The starting design was a 94-residue minibinder whose four helices lay against a mostly hydrophobic, helical surface of an Actinomycetes ubiquinone/menaquinone biosynthesis methyltransferase. All structures here, and every gain, loss or tie, were computed rather than measured.

Target sequence: MDTDKQTRRQRTVWQKAAARYDRAMAPLERGLLAGSREWIAERAHGRILEVAIGTGRSLEFYPSDVELTGVDLSPAMLRRARHRATELGLKPAFKVADVEHLPYDDGSFDTVVCALGLCSIPRPDAAVREMARVLKPGGTLLLLDHIGSSWPPVWAAQWLIERVTILTSGEHLTRRQLPVVRAAALDVVETERLKAGTIERIRAVKASHGH

Starting design: DKKEEIKELIKEIRKFFKLFEEFIKKYDGNGKPSKEFYKELRKLNKFDADEEQYEEFRKWAKNDKVNKEEFETFLELLEMVFIIFDFAKEILLD

Co-folded model of the target and the binder:
Amino acid sequence: MDTDKQTRRQRTVWQKAAARYDRAMAPLERGLLAGSREWIAERAHGRILEVAIGTGRSLEFYPSDVELTGVDLSPAMLRRARHRATELGLKPAFKVADVEHLPYDDGSFDTVVCALGLCSIPRPDAAVREMARVLKPGGTLLLLDHIGSSWPPVWAAQWLIERVTILTSGEHLTRRQLPVVRAAALDVVETERLKAGTIERIRAVKASHGH
Amino acid sequence: DKKEEIKELIKEIRKFFKLFEEFIKKYDGNGKPSKEFYKELRKLNKFDADEEQYEEFRKWAKNDKVNKEEFETFLELLEMVFIIFDFAKEILLD
Repeated sequence: MDTDKQTRRQRTVWQKAAARYDRAMAPLERGLLAGSREWIAERAHGRILEVAIGTGRSLEFYPSDVELTGVDLSPAMLRRARHRATELGLKPAFKVADVEHLPYDDGSFDTVVCALGLCSIPRPDAAVREMARVLKPGGTLLLLDHIGSSWPPVWAAQWLIERVTILTSGEHLTRRQLPVVRAAALDVVETERLKAGTIERIRAVKASHGH
Repeated sequence: DKKEEIKELIKEIRKFFKLFEEFIKKYDGNGKPSKEFYKELRKLNKFDADEEQYEEFRKWAKNDKVNKEEFETFLELLEMVFIIFDFAKEILLD
């Protein structure tokens, strides 16, 4: 068998295995996130920026009358998000942007949301500083993400899983987001750890004056 | 090099299956990982976890309780580990 035929055969094996992997993983990932996008939608208000919006899985949970702006680094992801928004009867403003360098003025938004983005961003500290910068004084940051569990059997399972998720989607399952939020001088006013400490919700507020 | 990384992942998963099975068999609402489980976990921590993470593991161990919902989440994560194991084996075999 020549090298080119062998290479094409290997590529086909990878594609079939990856598709089966994706189908098997999707319901489990949805289970971990149950109720969390509702939690975000209940707290988001005013002019809302969602960073790392991806294919727009959050869109169905926002009220239809919100003023929503969505950004993602991937034009392909945003094309799918626009399609989903159209199906839902929503008209968010979408823009290709890097969360580490947001193309918005200081104090532009009442709420900033990052759901399952921070775990895959190379410099999460830079991203949180940018999210804090574009928030109005008194504005709210809502974070939803994977974090490393404090429960050793669960952490070990997360470590094994992330050997693959880092390579496929860039997602780290064992990072911590609270230290990054506190380093950006945001006041953490609500936090919850769910699903054996593997999912974390944070609501943080930017100081209103003099900070 | 990816093939060697996948082989190493398979070895680590097999090692941890035995330890996860021991934990499941001893679950009674207050089960704790064995001393051997902590030893294997610490070997992984040389590369990815730090002493703060270890301190959190020690703090968790003092609580002595694993509720039903936490145990169910653990079982769901183990299902993900099985899916990854199958994926890794498929990539190596063909």

The binder's first three helices gathered around the target's stretch from Ser149 to Arg163. Its fourth helix ran along that stretch and on to a second target surface, from Trp14 to Leu32. Each candidate carried two binder substitutions and was compared with the working design, the best one up to that point.

## Candidate 1: Gln53 and Val81

Gln53 to Thr was paired with Val81 to Ala. The glutamine had hydrogen-bonded to the target's Arg176 and Ser149 backbone, while the valine rested against Ala157, Leu160 and Ile161. The candidate ranked far worse. Thr53 touched only Trp155, and Ala81 only Ile161. Shortening both side chains probably sacrificed polar reach and hydrophobic filling together.

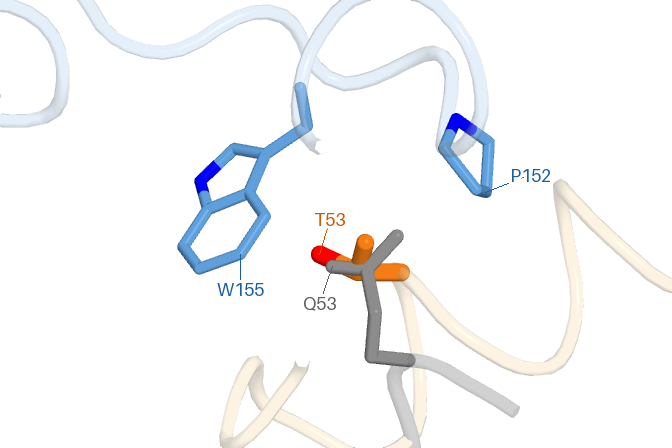
Gln53 to Thr near target Pro152 and Trp155, with the old side chain gray, the new one orange and target residues blue. Here and below, any dashes link polar atoms that lie close in one sampled model; the discussion ignores those that don't recur across predictions.

## Candidate 2: Phe20 and Glu56

Phe20 to Ile changed a ring lying on target Pro153, Ala156, Ala157 and Leu160. Glu56 to Pro replaced a hydrogen bond partner of Ser150 that also paired with Arg176. This design underperformed badly in silico. Ile20 made no consistent contact, and Pro56 only grazed Ser150. Isoleucine was probably too short, while proline lacks a charge and may have strained the third helix.

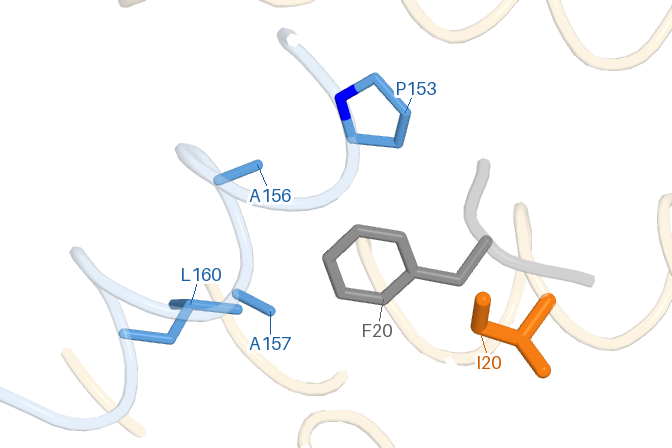
Phe20 to Ile, with target Pro153, Ala156, Ala157 and Leu160.

## Candidate 3: Phe57 and Glu79

The substitutions were Phe57 to Met, against target Ser150, Pro152 and Trp155, and Glu79 to Asp, against Leu28. Together they were predicted to be neutral, and neither was kept. Met57 still covered Ser150 and Trp155, suggesting that a flexible hydrophobic chain could stand in for the ring. Asp79 nearly lost Leu28, apparently at little cost.

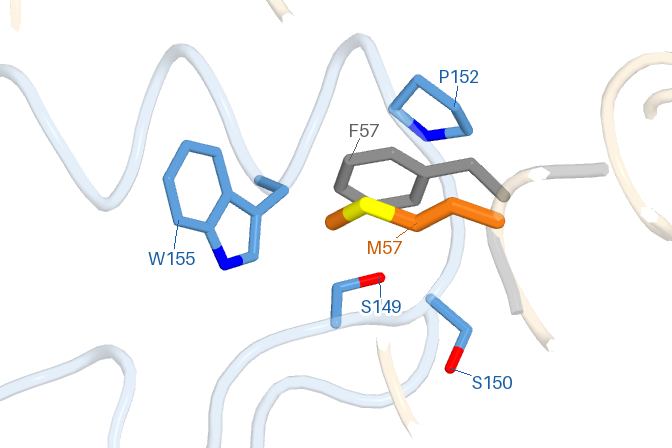
Phe57 to Met, with target Ser149, Ser150, Pro152 and Trp155.

## Candidate 4: Val66 and Glu90

Val66 to Phe enlarged a loop residue touching target Trp151. Glu90 to Leu altered a residue that lay on Ala17 and formed a salt bridge with Arg20. The pair was predicted to diminish binding sharply. The binder could not be placed reliably, so crowding near Trp151 and loss of the charge pair remained only possible explanations.

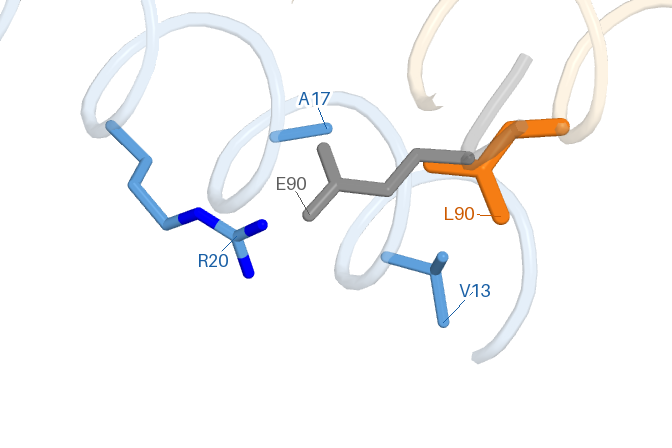
Glu90 to Leu, with target Val13, Ala17 and Arg20.

## Candidate 5: Asn45 and Asn67

Two loop residues changed: Asn45 to Glu, where the asparagine had brushed target Trp155, and Asn67 to Asp, where there had been no stable contact. The candidate outperformed the starting design in silico and became the working design.

Glu45 made a backbone hydrogen bond to target Trp159, while Asp67 still had no regular partner. Elsewhere, binder Glu56 gained a salt bridge to target Arg193, though binder Lys46 approached the like-charged Arg163. The loop around position 45 may have settled more favorably, but neither substitution could be credited alone.

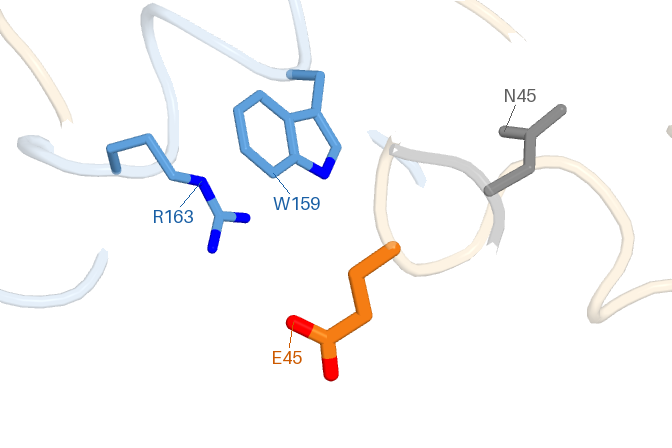
Asn45 to Glu, with target Trp159 and Arg163.

## Candidate 6: Trp60 and Glu70

Trp60 to Gln replaced an indole spanning target Trp151, Pro152 and Pro153, and Glu70 to Asp shortened a side chain touching Ala196. These changes were expected to hurt considerably. Asp70 added a hydrogen bond to the Ala196 backbone, but Gln60 found no lasting contact, and binder Phe20 lost its packing. One new polar bond probably could not repay the loss of so much nonpolar surface.

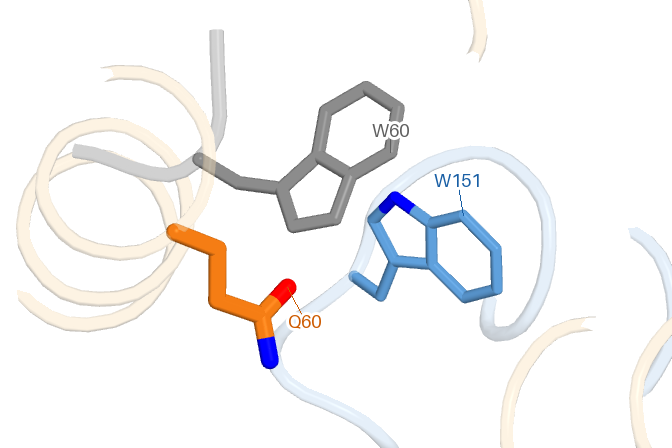
Trp60 to Gln, with target Trp151.

## Candidate 7: Phe71 and Leu77

Phe71 to Ile came with Leu77 to Ile. The phenylalanine had only skimmed target Trp151, whereas the leucine sat against Val154, Ala157 and Ile161. The result ranked much worse. Ile71 remained marginal, Ile77 only brushed its neighbors, and binder Phe20 again lost its packing. Isoleucine branches nearer the backbone than leucine and may have fitted poorly here; losing Phe71 could also have disturbed the binder's core.

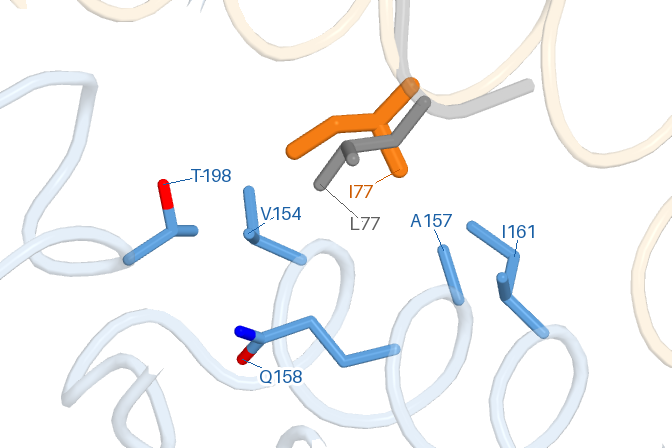
Leu77 to Ile, with target Val154, Ala157, Gln158, Ile161 and Thr198.

## Candidate 8: Leu44 and Phe47

Leu44 to Trp enlarged a residue lying on target Trp155 and Trp159, while Phe47 to Ile changed another partner of Trp155. The combination was predicted to be strongly deleterious. Trp44 reached Ala156, Trp159 and Leu160, but Ile47 merely grazed Trp159, and neither held Trp155. Binder Phe20 lost Ala157 and Leu160, so the indole may have displaced existing packing instead of adding to it.

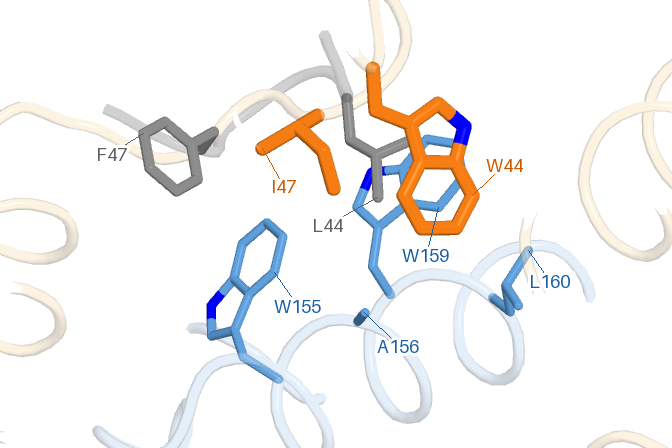
Leu44 to Trp and Phe47 to Ile, with target Trp155, Ala156, Trp159 and Leu160.

## Candidate 9: Phe57 and Val81

Phe57 to Asn and Val81 to Thr put polar groups into two packed sites, the first against target Ser150, Pro152 and Trp155, the second against Ala157, Leu160 and Ile161. The candidate underperformed in silico. Asn57 left Trp155 and scarcely reached the others, unlike the earlier methionine, which suggested a need for nonpolar bulk. Thr81 kept valine's contacts, although burying its hydroxyl may have carried a cost.

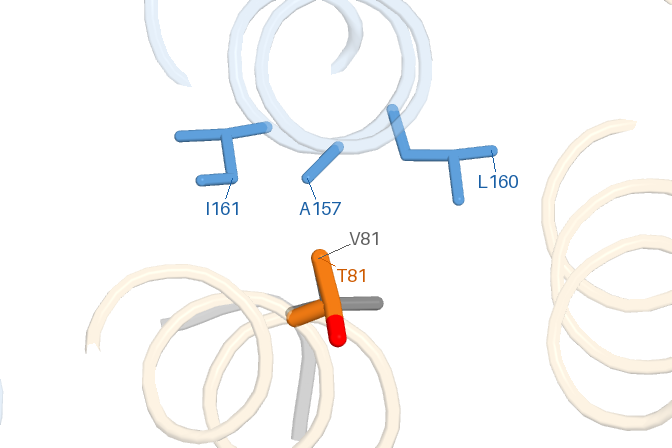
Val81 to Thr, with target Ala157, Leu160 and Ile161.

## Candidate 10: Phe20 and Asp94

Phe20 to His changed the ring on target Ala156, Ala157 and Leu160. Asp94 to Tyr replaced the terminal residue, which paired with Arg9 and touched Val13. A large drop in binding was predicted. His20 made only a glancing contact with Pro153, and Tyr94 kept Val13 without the salt bridge. Taken with the isoleucine result, this suggested that position 20 needed both size and hydrophobicity.

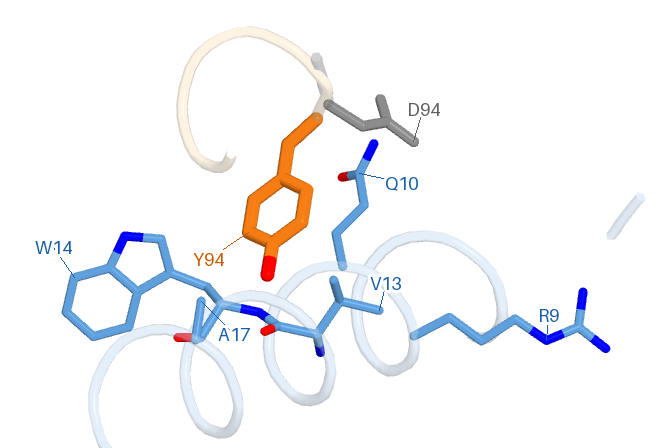
Asp94 to Tyr, with target Arg9, Gln10, Val13, Trp14 and Ala17.

## Candidate 11: Thr73 and Val81

Both Thr73 to Trp, beside target Lys195 and Ala196, and Val81 to Met, against Ala157, Leu160 and Ile161, added bulk to the fourth helix. This candidate ranked far below the working design. No dependable binding arrangement emerged, perhaps because one or both sites were overfilled. Smaller, polar and longer replacements for Val81 had all accompanied losses, though always alongside another substitution.

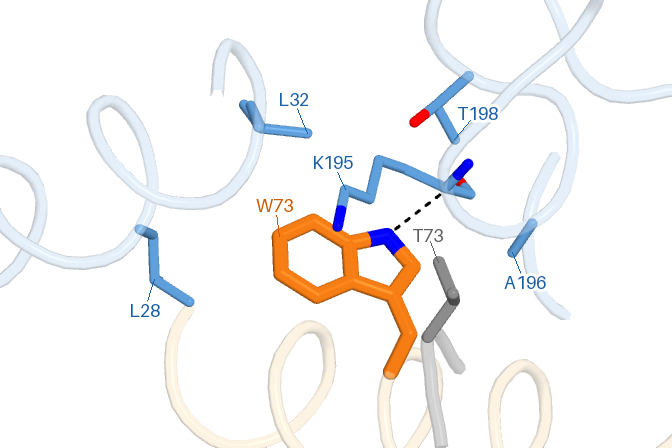
Thr73 to Trp, with target Leu28, Leu32, Lys195, Ala196 and Thr198.

## Candidate 12: Leu41 and Phe74

Leu41 to Asn altered a contact with target Pro152, Trp155 and Ala156, and Phe74 to Tyr altered one with Trp151, Pro153 and Val154. The pair was expected to hurt severely. The modelled complex was too uncertain to show new contacts. Both changes brought polar groups to a nonpolar patch, where they might have shed water without finding hydrogen bond partners.

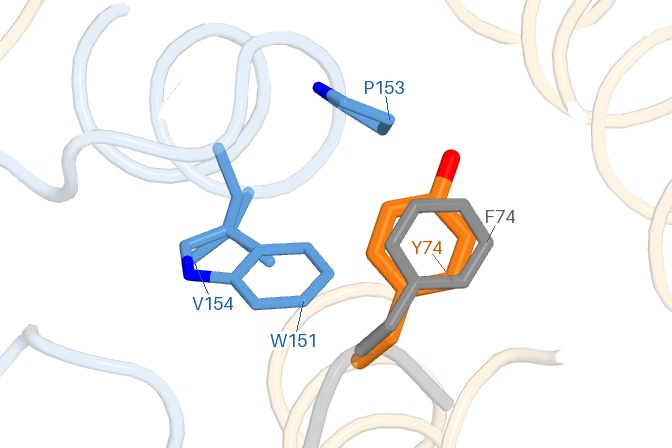
Phe74 to Tyr, with target Trp151, Pro153 and Val154.

## Candidate 13: Glu56 and Glu90

Glu56 to Lys reversed a charge that engaged target Ser150, Arg176 and Arg193. Glu90 to Asp shortened the partner of Ala17 and Arg20. Predicted binding diminished greatly, and the binder's position could not be established. Lysine would probably be repelled by the arginines, while aspartate might fall short of Arg20.

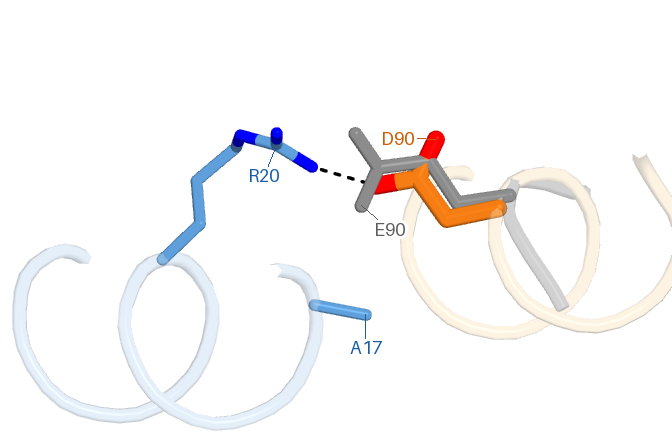
Glu90 to Asp, with target Ala17 and Arg20.

## Candidate 14: Glu76 and Ile84

Glu76 to Val changed a residue lightly touching target Leu28 and Leu32. Ile84 to Trp enlarged one nestled among Tyr21, Leu160, Ile161 and Val164. The candidate ranked worse. Val76 settled on Leu32, and Trp84 added Ala24 and Thr165 but left Leu160. Binder Ile13 also lost Leu160, and Glu56 its hydrogen bond to Ser150, suggesting that local gains had shifted the wider fit.

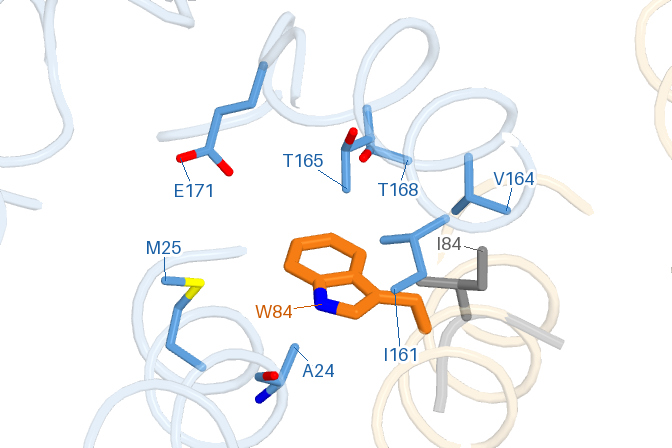
Ile84 to Trp, with target Ala24, Met25, Ile161, Val164 and Thr165.

## Candidate 15: Glu12 and Phe23

In the first helix, Glu12 to Asp shortened a residue grazing target Leu160, and Phe23 to Tyr added a hydroxyl to a ring touching Trp151. The pair was predicted to boost binding, and both were kept.

Asp12 lay against target Trp159 and formed a salt bridge with Arg163, while Tyr23 rested on Pro153. Binder Leu9 gained Leu160, Phe16 gained Trp159, and Lys46 no longer crowded Arg163. Better charge pairing and a snugger first helix plausibly outweighed the loss of Glu45's backbone hydrogen bond, though the two substitutions' shares were unresolved.

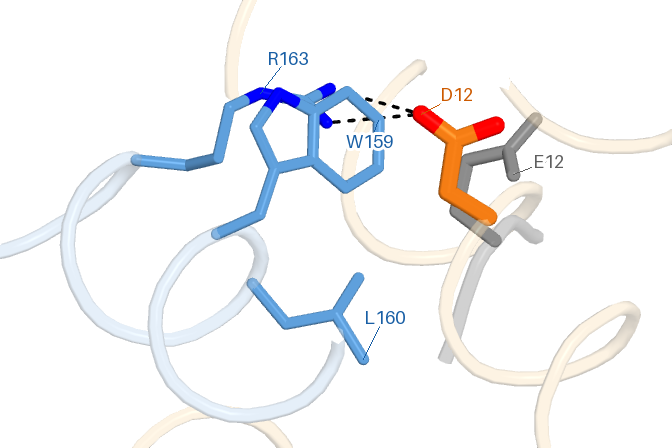
Glu12 to Asp, with target Trp159, Leu160 and Arg163.

## The resulting design and the target's preferences

Candidate 15 was the best overall, carrying Glu12 to Asp, Phe23 to Tyr, Asn45 to Glu and Asn67 to Asp. It ranked far better than the starting design, and its interface was modelled with confidence.

Final design: DKKEEIKELIKDIRKFFKLFEEYIKKYDGNGKPSKEFYKELRKLEKFDADEEQYEEFRKWAKNDKVDKEEFETFLELLEMVFIIFDFAKEILLD

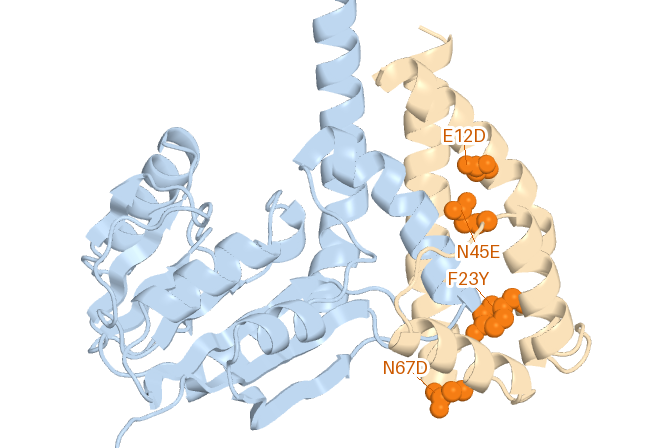
The whole final complex, with the target pale blue, the binder pale orange and side chains that differ from the start as orange spheres.

The predictions favored a closely fitted hydrophobic center over the target's Trp151 to Ile161. On the binder, this meant large aromatics at Phe20, Trp60 and Phe74, aliphatic chains at Leu41, Leu77 and Val81, and phenylalanine or methionine at position 57. Binder Met80, Ile83, Ile84 and Phe87 extended the nonpolar cover toward target Trp14, Tyr21 and Met25.

Around that center, the predictions favored acids facing the target's arginines: binder Asp12 at Arg163, Glu56 at Arg176 and Arg193, and Glu90 at Arg20, with Gln53 reaching the Ser149 backbone. Because substitutions came in pairs, these individual preferences remained inferences. Taken together, the predictions argued against shrinking the central side chains, making them polar, forcing tryptophan into already packed sites, or removing the negative charges at positions 56 and 90.